# Fitting a minibinder to a MobA/VirD2-like nuclease domain

How can a small helical protein complement a surface where polar histidines sit among aromatic rings and aliphatic side chains, beside a charged tail? It must cover the greasy groups without leaving buried polar atoms unpaired. That is the problem posed by this site on a MobA/VirD2-like nuclease domain-containing protein from Lachnospiraceae.

Target sequence: MKKGTLLVVRKPYQGDTVIQNTLNYAIGSLFADEEDILTSYIDNGDDSDQIIEEYYRLQAPYNMTDHRRMFHFILTTRTSKSMCTILEEGAYALQDYFSSIGYQAVMVLHSGSYNDALNYHYHVLLNPISVTGCRIQDKYQIYQDIVNYLNQYTHTLWDWKYRSDH

Starting 75-residue binder: SDDDEEFIRRYMEHALDGGDDDDEDELLKELKRRYRRAKAAGDKELARALARAYLEAAFMNGAPDPDFLDEYYRQ

Structure prediction before any mutation:
Amino acid sequence: MKKGTLLVVRKPYQGDTVIQNTLNYAIGSLFADEEDILTSYIDNGDDSDQIIEEYYRLQAPYNMTDHRRMFHFILTTRTSKSMCTILEEGAYALQDYFSSIGYQAVMVLHSGSYNDALNYHYHVLLNPISVTGCRIQDKYQIYQDIVNYLNQYTHTLWDWKYRSDH
Amino acid sequence: SDDDEEFIRRYMEHALDGGDDDDEDELLKELKRRYRRAKAAGDKELARALARAYLEAAFMNGAPDPDFLDEYYRQ
């Protein structure tokens, strides 16, 4: 059975520069030799500066001091081989899911440079504030809801786990 | 070199499988060491691959390294 994993980056993602730094890394020119970006609730998806501004604009009405400003997931497979079809199906399913629940998100494909072991993966950057002003409160529930959606709407069995940090 | 390419492959497999906290700091130091060696040797393609692997690892840990970014773009 083919398996995919949603890795959860376990940092708090608090502070004024989080949105700029995470989106610049994900979309930045060092990684730009493969620009496959899927978006949810992004008007100007062709310009990284505009995407960053849209994330800030969505949060601007709220006091985000001491609150998470970004969820960062990594959509990956458990094999060393390229699994682009599995990842693409997963990324499109996430685009549909986040759009259906009203959340702004960016899914950016990263690839290995010349190393087959670096396999393709997506960075998923989810705004914790919805387009209607709701804030994600239960992080474990959203992780499980994402995986449940992937398991229902793709041909791959998915789980989630924290990426190790130390 | 082929050894550097194998190191990148093994590290990225490890990172994308979820990582291992006990080894992470040493692996990141080794990526930077290999990057500097490749850059000094004029091997731009390998240097770019090593820098990319380091920055992916830092990004996956949620701790971008602006000093390394400045080093990379200073060239």
């Amino acid at each position: 059975m083919k398996k995919g994993t949603l890795l959860v980056v376990r940092k708090p993602y608090q502070g004024d520069t989080v949105i700029q730094n995470t989106l610049n890394y994900a979309i930045g020119s060092l990684f730009a030799d493969e620009e496959d970006i899927l978006t949810s609730y992004i008007d100007n998806g062709d310009d990284s500066d505009q995407i960053i501004e849209e994330y800030y604009r969505l949060q601007a009405p709220y006091n985000m001091t001491d609150h998470r400003r970004m969820f960062h997931f990594i959509l990956t497979t458990r094999t060393s081989k390229s699994m682009c079809t599995i990842l693409e199906e997963g990324a499109y399913a996430l685009q549909d899911y986040f759009s259906s629940i009203g959340y702004q998100a960016v899914m950016v494909l990263h690839s290995g440079s010349y190393n087959d072991a670096l396999n393709y993966h997506y960075h998923v950057l989810l705004n914790p504030i919805s387009v209607t002003g709701c804030r994600i409160q239960d992080k474990y529930q959203i992780y499980q809801d994402i995986v449940n959606y992937l398991n229902q709407y793709t041909h791959t069995l998915w789980d989630w786990k924290y990426r190790s940090d130390h | 070199s082929d050894d550097d390419e194998e190191f990148i492959r093994r590290y990225m497999e490890h990172a994308l499988d979820g990582g291992d906290d006990d080894d992470e700091d040493e692996l990141l130091k080794e990526l930077k060491r290999r990057y500097r060696r490749a850059k000094a040797a004029g091997d731009k393609e390998l240097a770019r691959a090593l820098a990319r692997a380091y920055l992916e690892a830092a990004f996956m840990n949620g701790a971008p390294d602006p000093d390394f970014l400045d080093e990379y773009y200073r060239q």

All structures and binding outcomes here are computed, not measured. Each step mutates the parent, meaning the best design so far. Target residues are labelled as such, and all others belong to the binder.

## Step 1

Briefly, what do p.Asp65Asn and p.Tyr73Leu do to binding? They are predicted to impair it greatly.

In the parent, the backbone of loop residue Asp65 hydrogen-bonds to target Tyr25, while Tyr73 in helix 4 grazes target Ser29 and Leu30. The variant cannot be placed reliably, so its contacts offer no explanation. The parent stays.

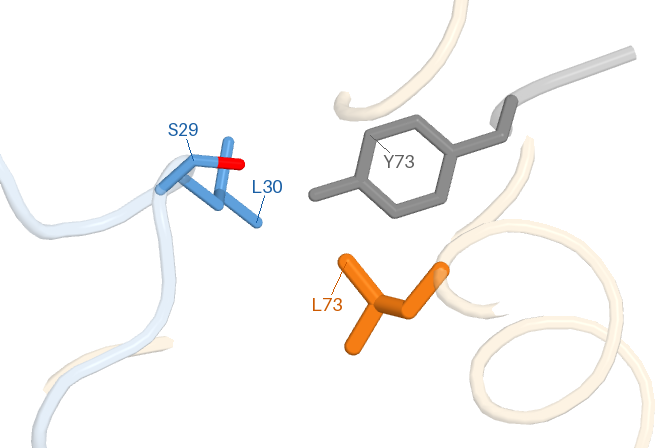
Mutation p.Tyr73Leu laid onto the parent's pose, with the old side chain gray, the new one orange, and target Ser29 and Leu30 blue. Only one of the repeated predictions is pictured each time, with dashes for its possible hydrogen bonds; a bond that most other predictions lack is treated as absent in the text.

## Step 2

Is the variant with p.Glu24Asp, p.Phe59His and p.Met60Leu a stronger binder than the parent? No, it is modelled as far weaker and is dropped.

Glu24 in helix 2 forms a salt bridge with target Arg163. In helix 3, Phe59 nestles among target Thr22, Tyr25, Ala26, His72 and His123, and Met60 meets target Ile74, His121 and Arg163. No dependable complex emerges after mutation. A smaller, polar ring may fill the Phe59 pocket poorly.

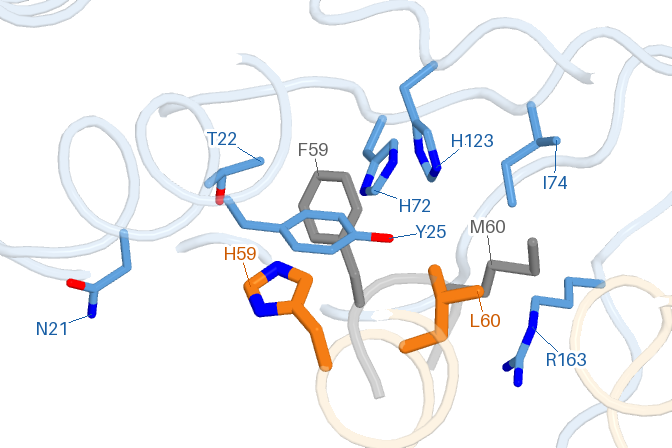
Mutations p.Phe59His and p.Met60Leu with target Tyr25, His72, Ile74 and His123.

## Step 3

How would you describe the impact of p.Ala15Arg, p.Met60Leu and p.Leu69Ala on binding? Strongly negative, by prediction, so the parent stands.

The Ala15 backbone in helix 1 hydrogen-bonds to target Arg163, and Leu69 in helix 4 rests on target Tyr25. Arginine might repel target Arg163 while the other mutations disturb packing, but the variant's placement is too uncertain to tell.

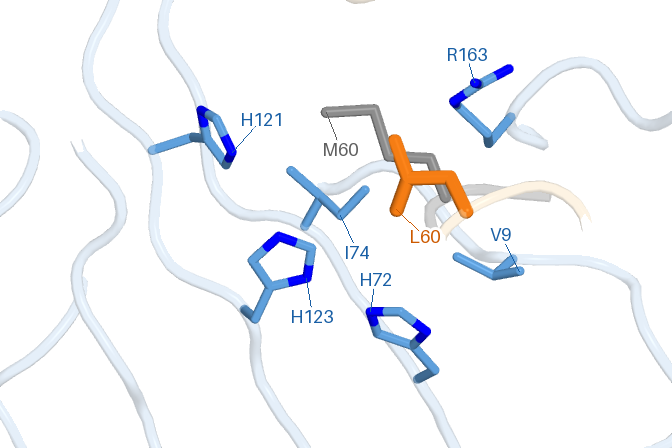
Mutation p.Met60Leu with target Ile74, His121 and Arg163.

## Step 4

Would swapping in p.Met12Gln and p.Tyr73Phe be an upgrade for binding? No, it is a steep computed downgrade, and neither is kept.

Met12 in helix 1 has no consistent target partner, and Tyr73 makes only glancing contact. These sparse contacts do not explain why the variant finds no convincing fit.

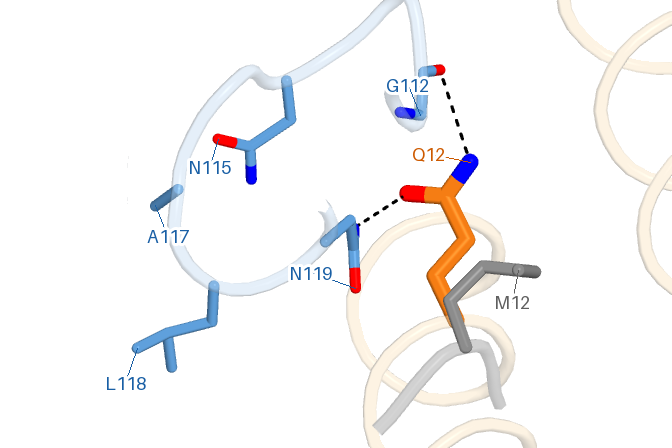
Mutation p.Met12Gln with target Gly112, Ala117 and Leu118.

## Step 5

Is complex formation favoured or disfavoured by p.Ala49Tyr and p.Leu69Arg? Favoured, in the model, and this variant becomes the parent.

Tyr49 in helix 3 keeps alanine's packing against target Tyr114 and adds a hydrogen bond to that residue's backbone. Arg69 only skims target Asn24 and Tyr25. Elsewhere, Glu56 gains hydrogen bonds to target Tyr25, while Arg48 and Arg52 lose theirs to the target backbone. The new bonds plausibly outweigh the losses.

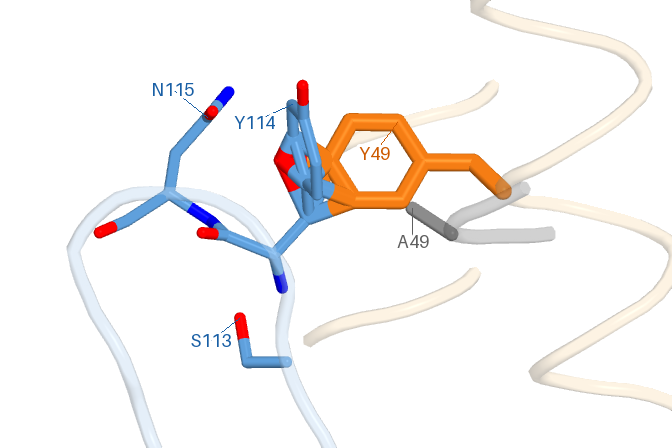
Mutation p.Ala49Tyr with target Ser113, Tyr114 and Asn115.

## Step 6

Is binding lower or higher after p.Met12Leu, p.Tyr49Ala and p.Phe59Lys? It is predicted to be much lower, and the parent remains.

These mutations alter Met12, now against target Gly112, remove the Tyr49 ring and put a charge at position 59. Burying lysine in a pocket that holds phenylalanine is probably costly, though there is no trustworthy pose to confirm it.

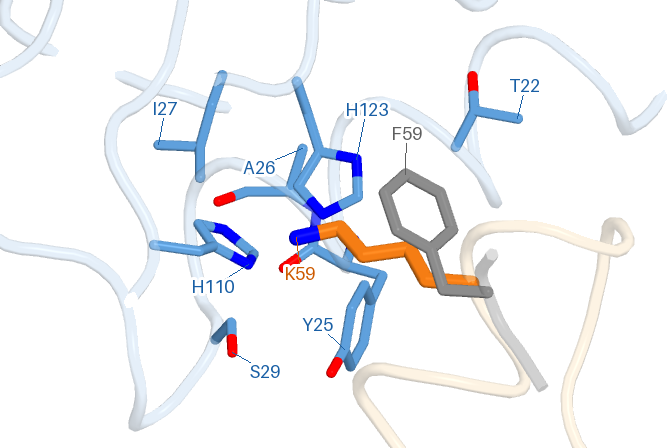
Mutation p.Phe59Lys laid onto the parent's pose, with target Thr22, Tyr25, Ala26 and His123.

## Step 7

In short, how do p.Glu56Ser, p.Phe59Leu and p.Pro66Leu affect binding? They impair it in the model and are discarded.

Glu56 in helix 3 hydrogen-bonds to target Tyr25, His110, His121 and His123, whereas the short serine scarcely reaches target His121. Leu59 loses contact with target Thr22. Leu66 in helix 4 adds packing against target Asn21 and Tyr25, apparently too little to compensate.

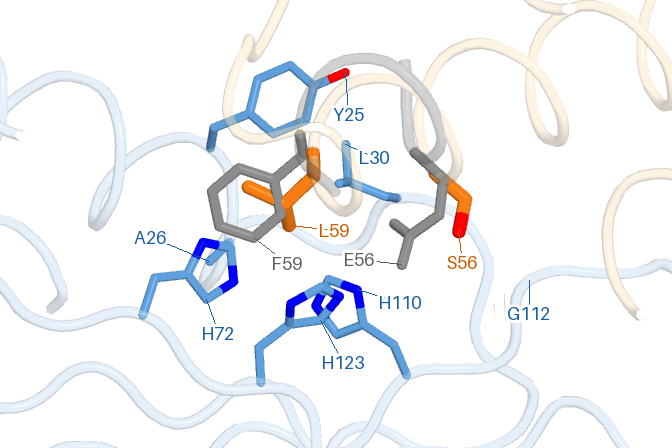
Mutations p.Phe59Leu and p.Glu56Ser with target Tyr25, His72, His110 and His123.

## Step 8

Do p.Glu5Tyr, p.Arg52Glu and p.Pro66Val make a stronger binder than the parent? Yes, stronger by prediction, and all three carry forward.

Tyr5 in helix 1 brushes target Tyr114, where glutamate has no steady contact. Val66 packs against target Asn21, which proline only grazes. Position 52 in helix 3 stays against target Leu30 and Phe31 despite its charge reversal, suggesting that this contact needs no positive charge. Small packing gains may add up.

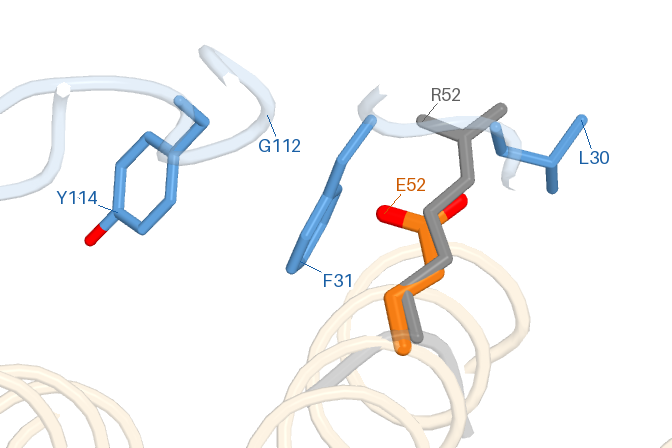
Mutation p.Arg52Glu with target Leu30 and Phe31.

## Step 9

What impact do p.Ala15Ile, p.Gly18Asn and p.Glu24Met have on binding? The expected impact is negative, so the parent stays.

Asn18 in the loop gains packing against target His166, and Met24 against target Arg163. However, the backbones at positions 15 and 19 lose hydrogen bonds to target Arg163, as does that of Asp17 to target Lys161. Bulkier residues may distort this stretch.

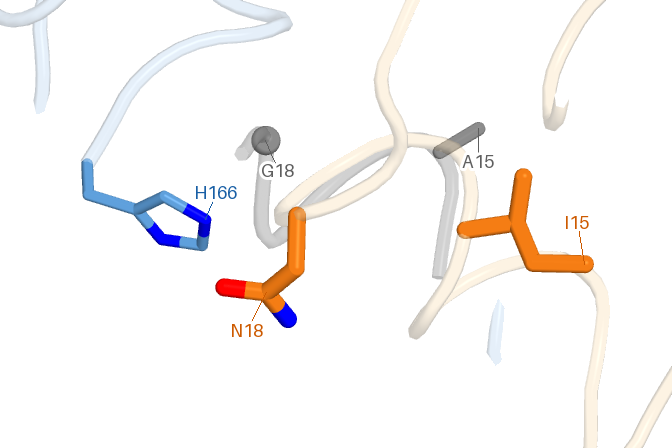
Mutations p.Gly18Asn and p.Ala15Ile with target His166, the parent laid onto the new pose.

## Step 10

Suppose p.Glu56Ser, p.Phe59Tyr and p.Asn61Gln go in: is that an upgrade? No, it is a large downgrade in predicted binding, and none is retained.

Ser56 touches target Phe31 but abandons the histidine network. Tyr59 keeps only target Tyr25 among its pocket partners, perhaps because its hydroxyl does not fit. Gln61 in helix 3, like asparagine, makes only light contacts.

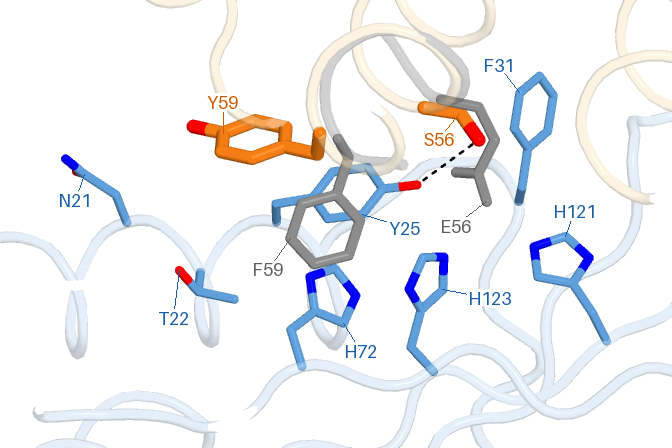
Mutations p.Phe59Tyr and p.Glu56Ser with target Tyr25, Phe31, His121 and His123.

## Step 11

Do p.Gly19Leu, p.Leu55Val and p.Phe59Leu favour or disfavour complex formation? They are computed to disfavour it strongly and are set aside.

Leu19 forfeits glycine's backbone pairing with target Arg163, and Leu59 no longer reaches target Thr22 or Leu125. Val55 in helix 3 preserves contact with target Tyr25, so the loop and pocket seem likelier causes.

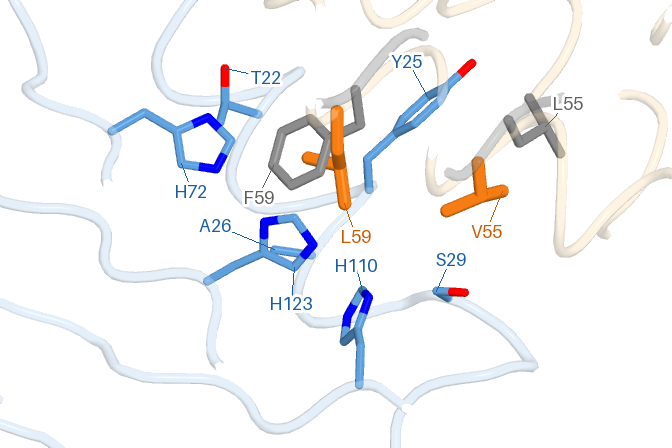
Mutations p.Phe59Leu and p.Leu55Val with target Thr22, Tyr25 and His123.

## Step 12

Does binding rise or fall with p.Glu13Tyr, p.Gly62Leu and p.Tyr73Phe? Modelled binding falls, leaving the parent in place.

Position 13 in helix 1 remains peripheral. Loop residue Leu62 trades glycine's backbone hydrogen bond to target Lys11 for packing against target Arg163, and Phe73 loses tyrosine's contact with target Leu30. The whole binder shifts, which obscures the individual effects.

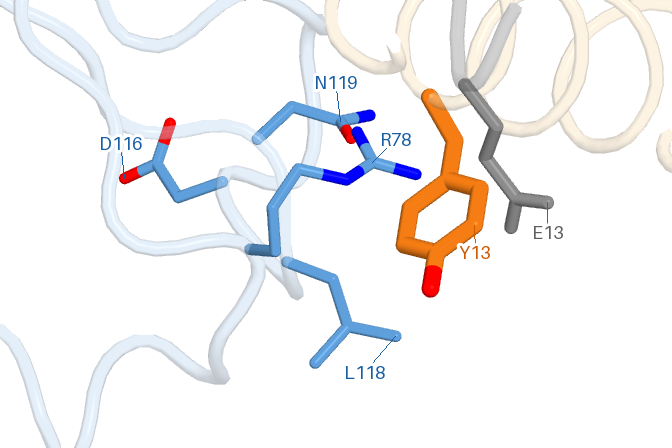
Mutation p.Glu13Tyr with target Arg78, Leu118 and Asn119.

## Step 13

Briefly, what follows for binding from p.Tyr5Phe, p.Glu13Arg and p.Leu16Asn? A severe impairment is predicted, so the parent holds.

Loop residue Leu16 lies against target Asn119 and His121. Asparagine instead hydrogen-bonds to target Thr76, His121 and the target Leu118 backbone. Phe5 loses a faint contact with target Tyr114, while Arg13 settles against target Leu118. The new hydrogen bonds may not repay the cost of stripping water from an amide.

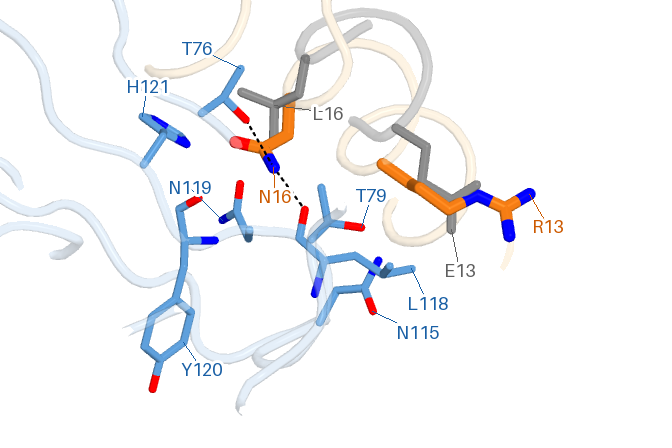
Mutations p.Leu16Asn and p.Glu13Arg with target Thr76, Leu118 and His121.

## Step 14

Is the binder stronger with p.Leu16Arg and p.Phe59Met? No, it is expected to be far weaker and is not kept.

Arginine brings bulk and charge to a position packed against target His121, and methionine replaces the pocket's rigid ring with a flexible chain. Either could explain why no credible bound arrangement appears.

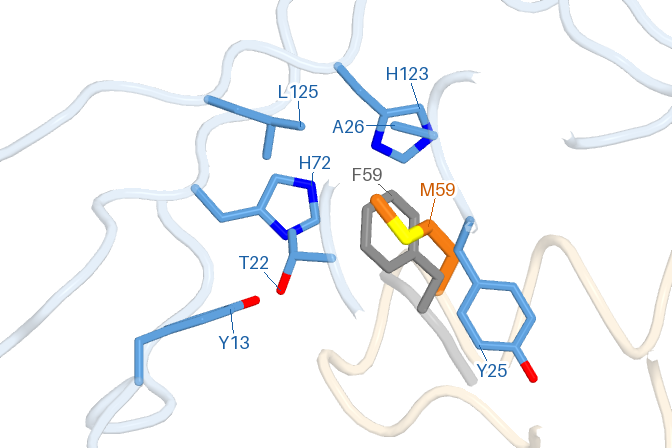
Mutation p.Phe59Met with target Tyr25, His72, His123 and Leu125.

## Step 15

How would you rate the effect of p.Asp20Pro, p.Met60Ile and p.Pro64Leu on binding? Positive, according to the model, making this the new parent.

Pro20 removes a loop carboxylate that sits close to the like charge of target Asp165. Ile60 keeps contact with target Ile74 and adds target Arg163. Loop residue Leu64 extends proline's packing from target Asn21 to target Tyr25 as well. Less repulsion and broader packing may both contribute.

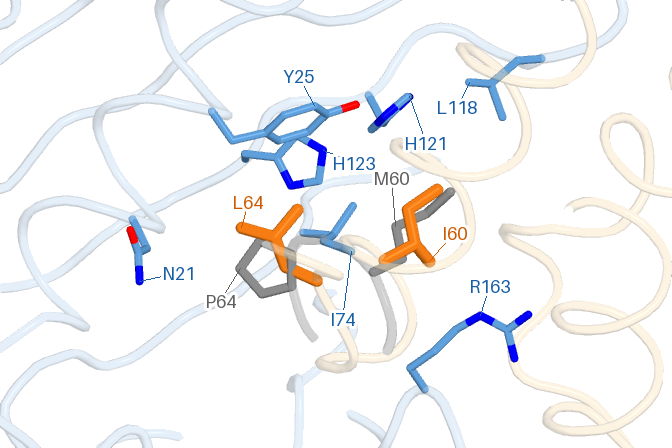
Mutations p.Met60Ile and p.Pro64Leu with target Asn21, Tyr25, Ile74 and Arg163.

## Step 16

Would p.Arg9Glu, p.Ala57Gly and p.Asn61Ala upgrade binding? No, the prediction is more of a wash, and the parent stays.

Before and after, position 9 in helix 1 merely skims target Ala117, and position 61 brushes target Val9 and Arg163. Position 57 in helix 3 has no steady partner. These side chains probably contribute little to the interface.

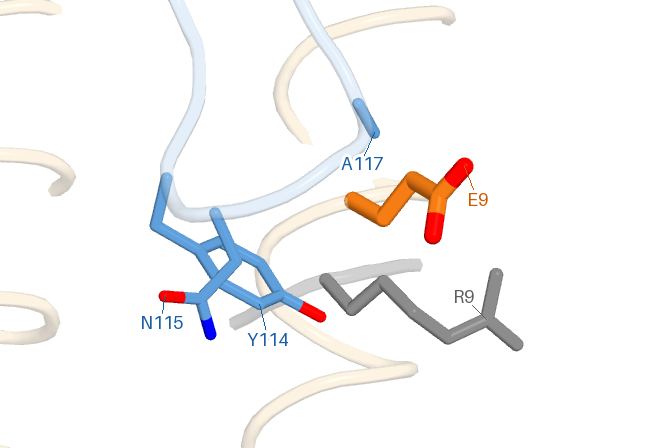
Mutation p.Arg9Glu with target Tyr114, Asn115 and Ala117.

## What this target wants

The best design combines steps 5, 8 and 15 and is predicted to bind far better than the start.

Its sequence: SDDDYEFIRRYMEHALDGGPDDDEDELLKELKRRYRRAKAAGDKELARYLAEAYLEAAFINGALDVDFRDEYYRQ

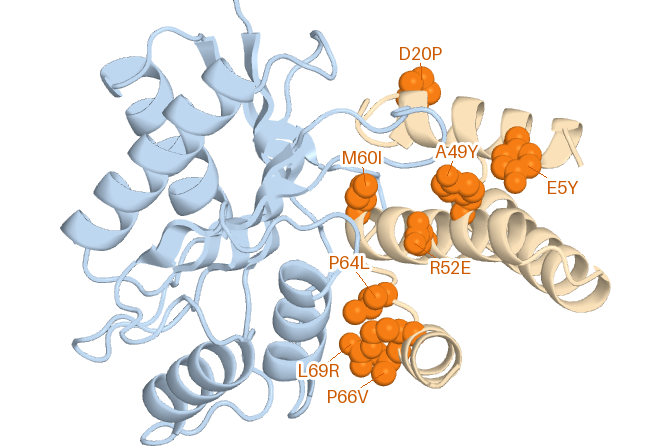
The final complex, with the target pale blue, the binder pale orange and side chains that differ from the start as orange spheres.

The predictions favour an interface centred on helix 3. Glu56 offers a carboxylate long enough to reach target Tyr25, His110, His121 and His123, while Phe59 fills the neighbouring pocket with a nonpolar ring.

Around this core, they favour hydrophobic packing: Leu16 against target Leu118 and His121, Ile60 against target Ile74, Leu55 and Leu64 against target Tyr25, and Val66 against target Asn21. Tyrosines at positions 5 and 49 meet target Tyr114. Along the tail, the Ala15 and Asp17 backbones hydrogen-bond to target Arg163 and Lys161 respectively, and Glu24 pairs with target Arg163.

The predictions argue against shortening Glu56, replacing Phe59, putting polar residues at position 16, adding bulk at positions 15, 18 and 19, and possibly placing an acid beside target Asp165. Because every step changes several residues together, each of these preferences remains an inference.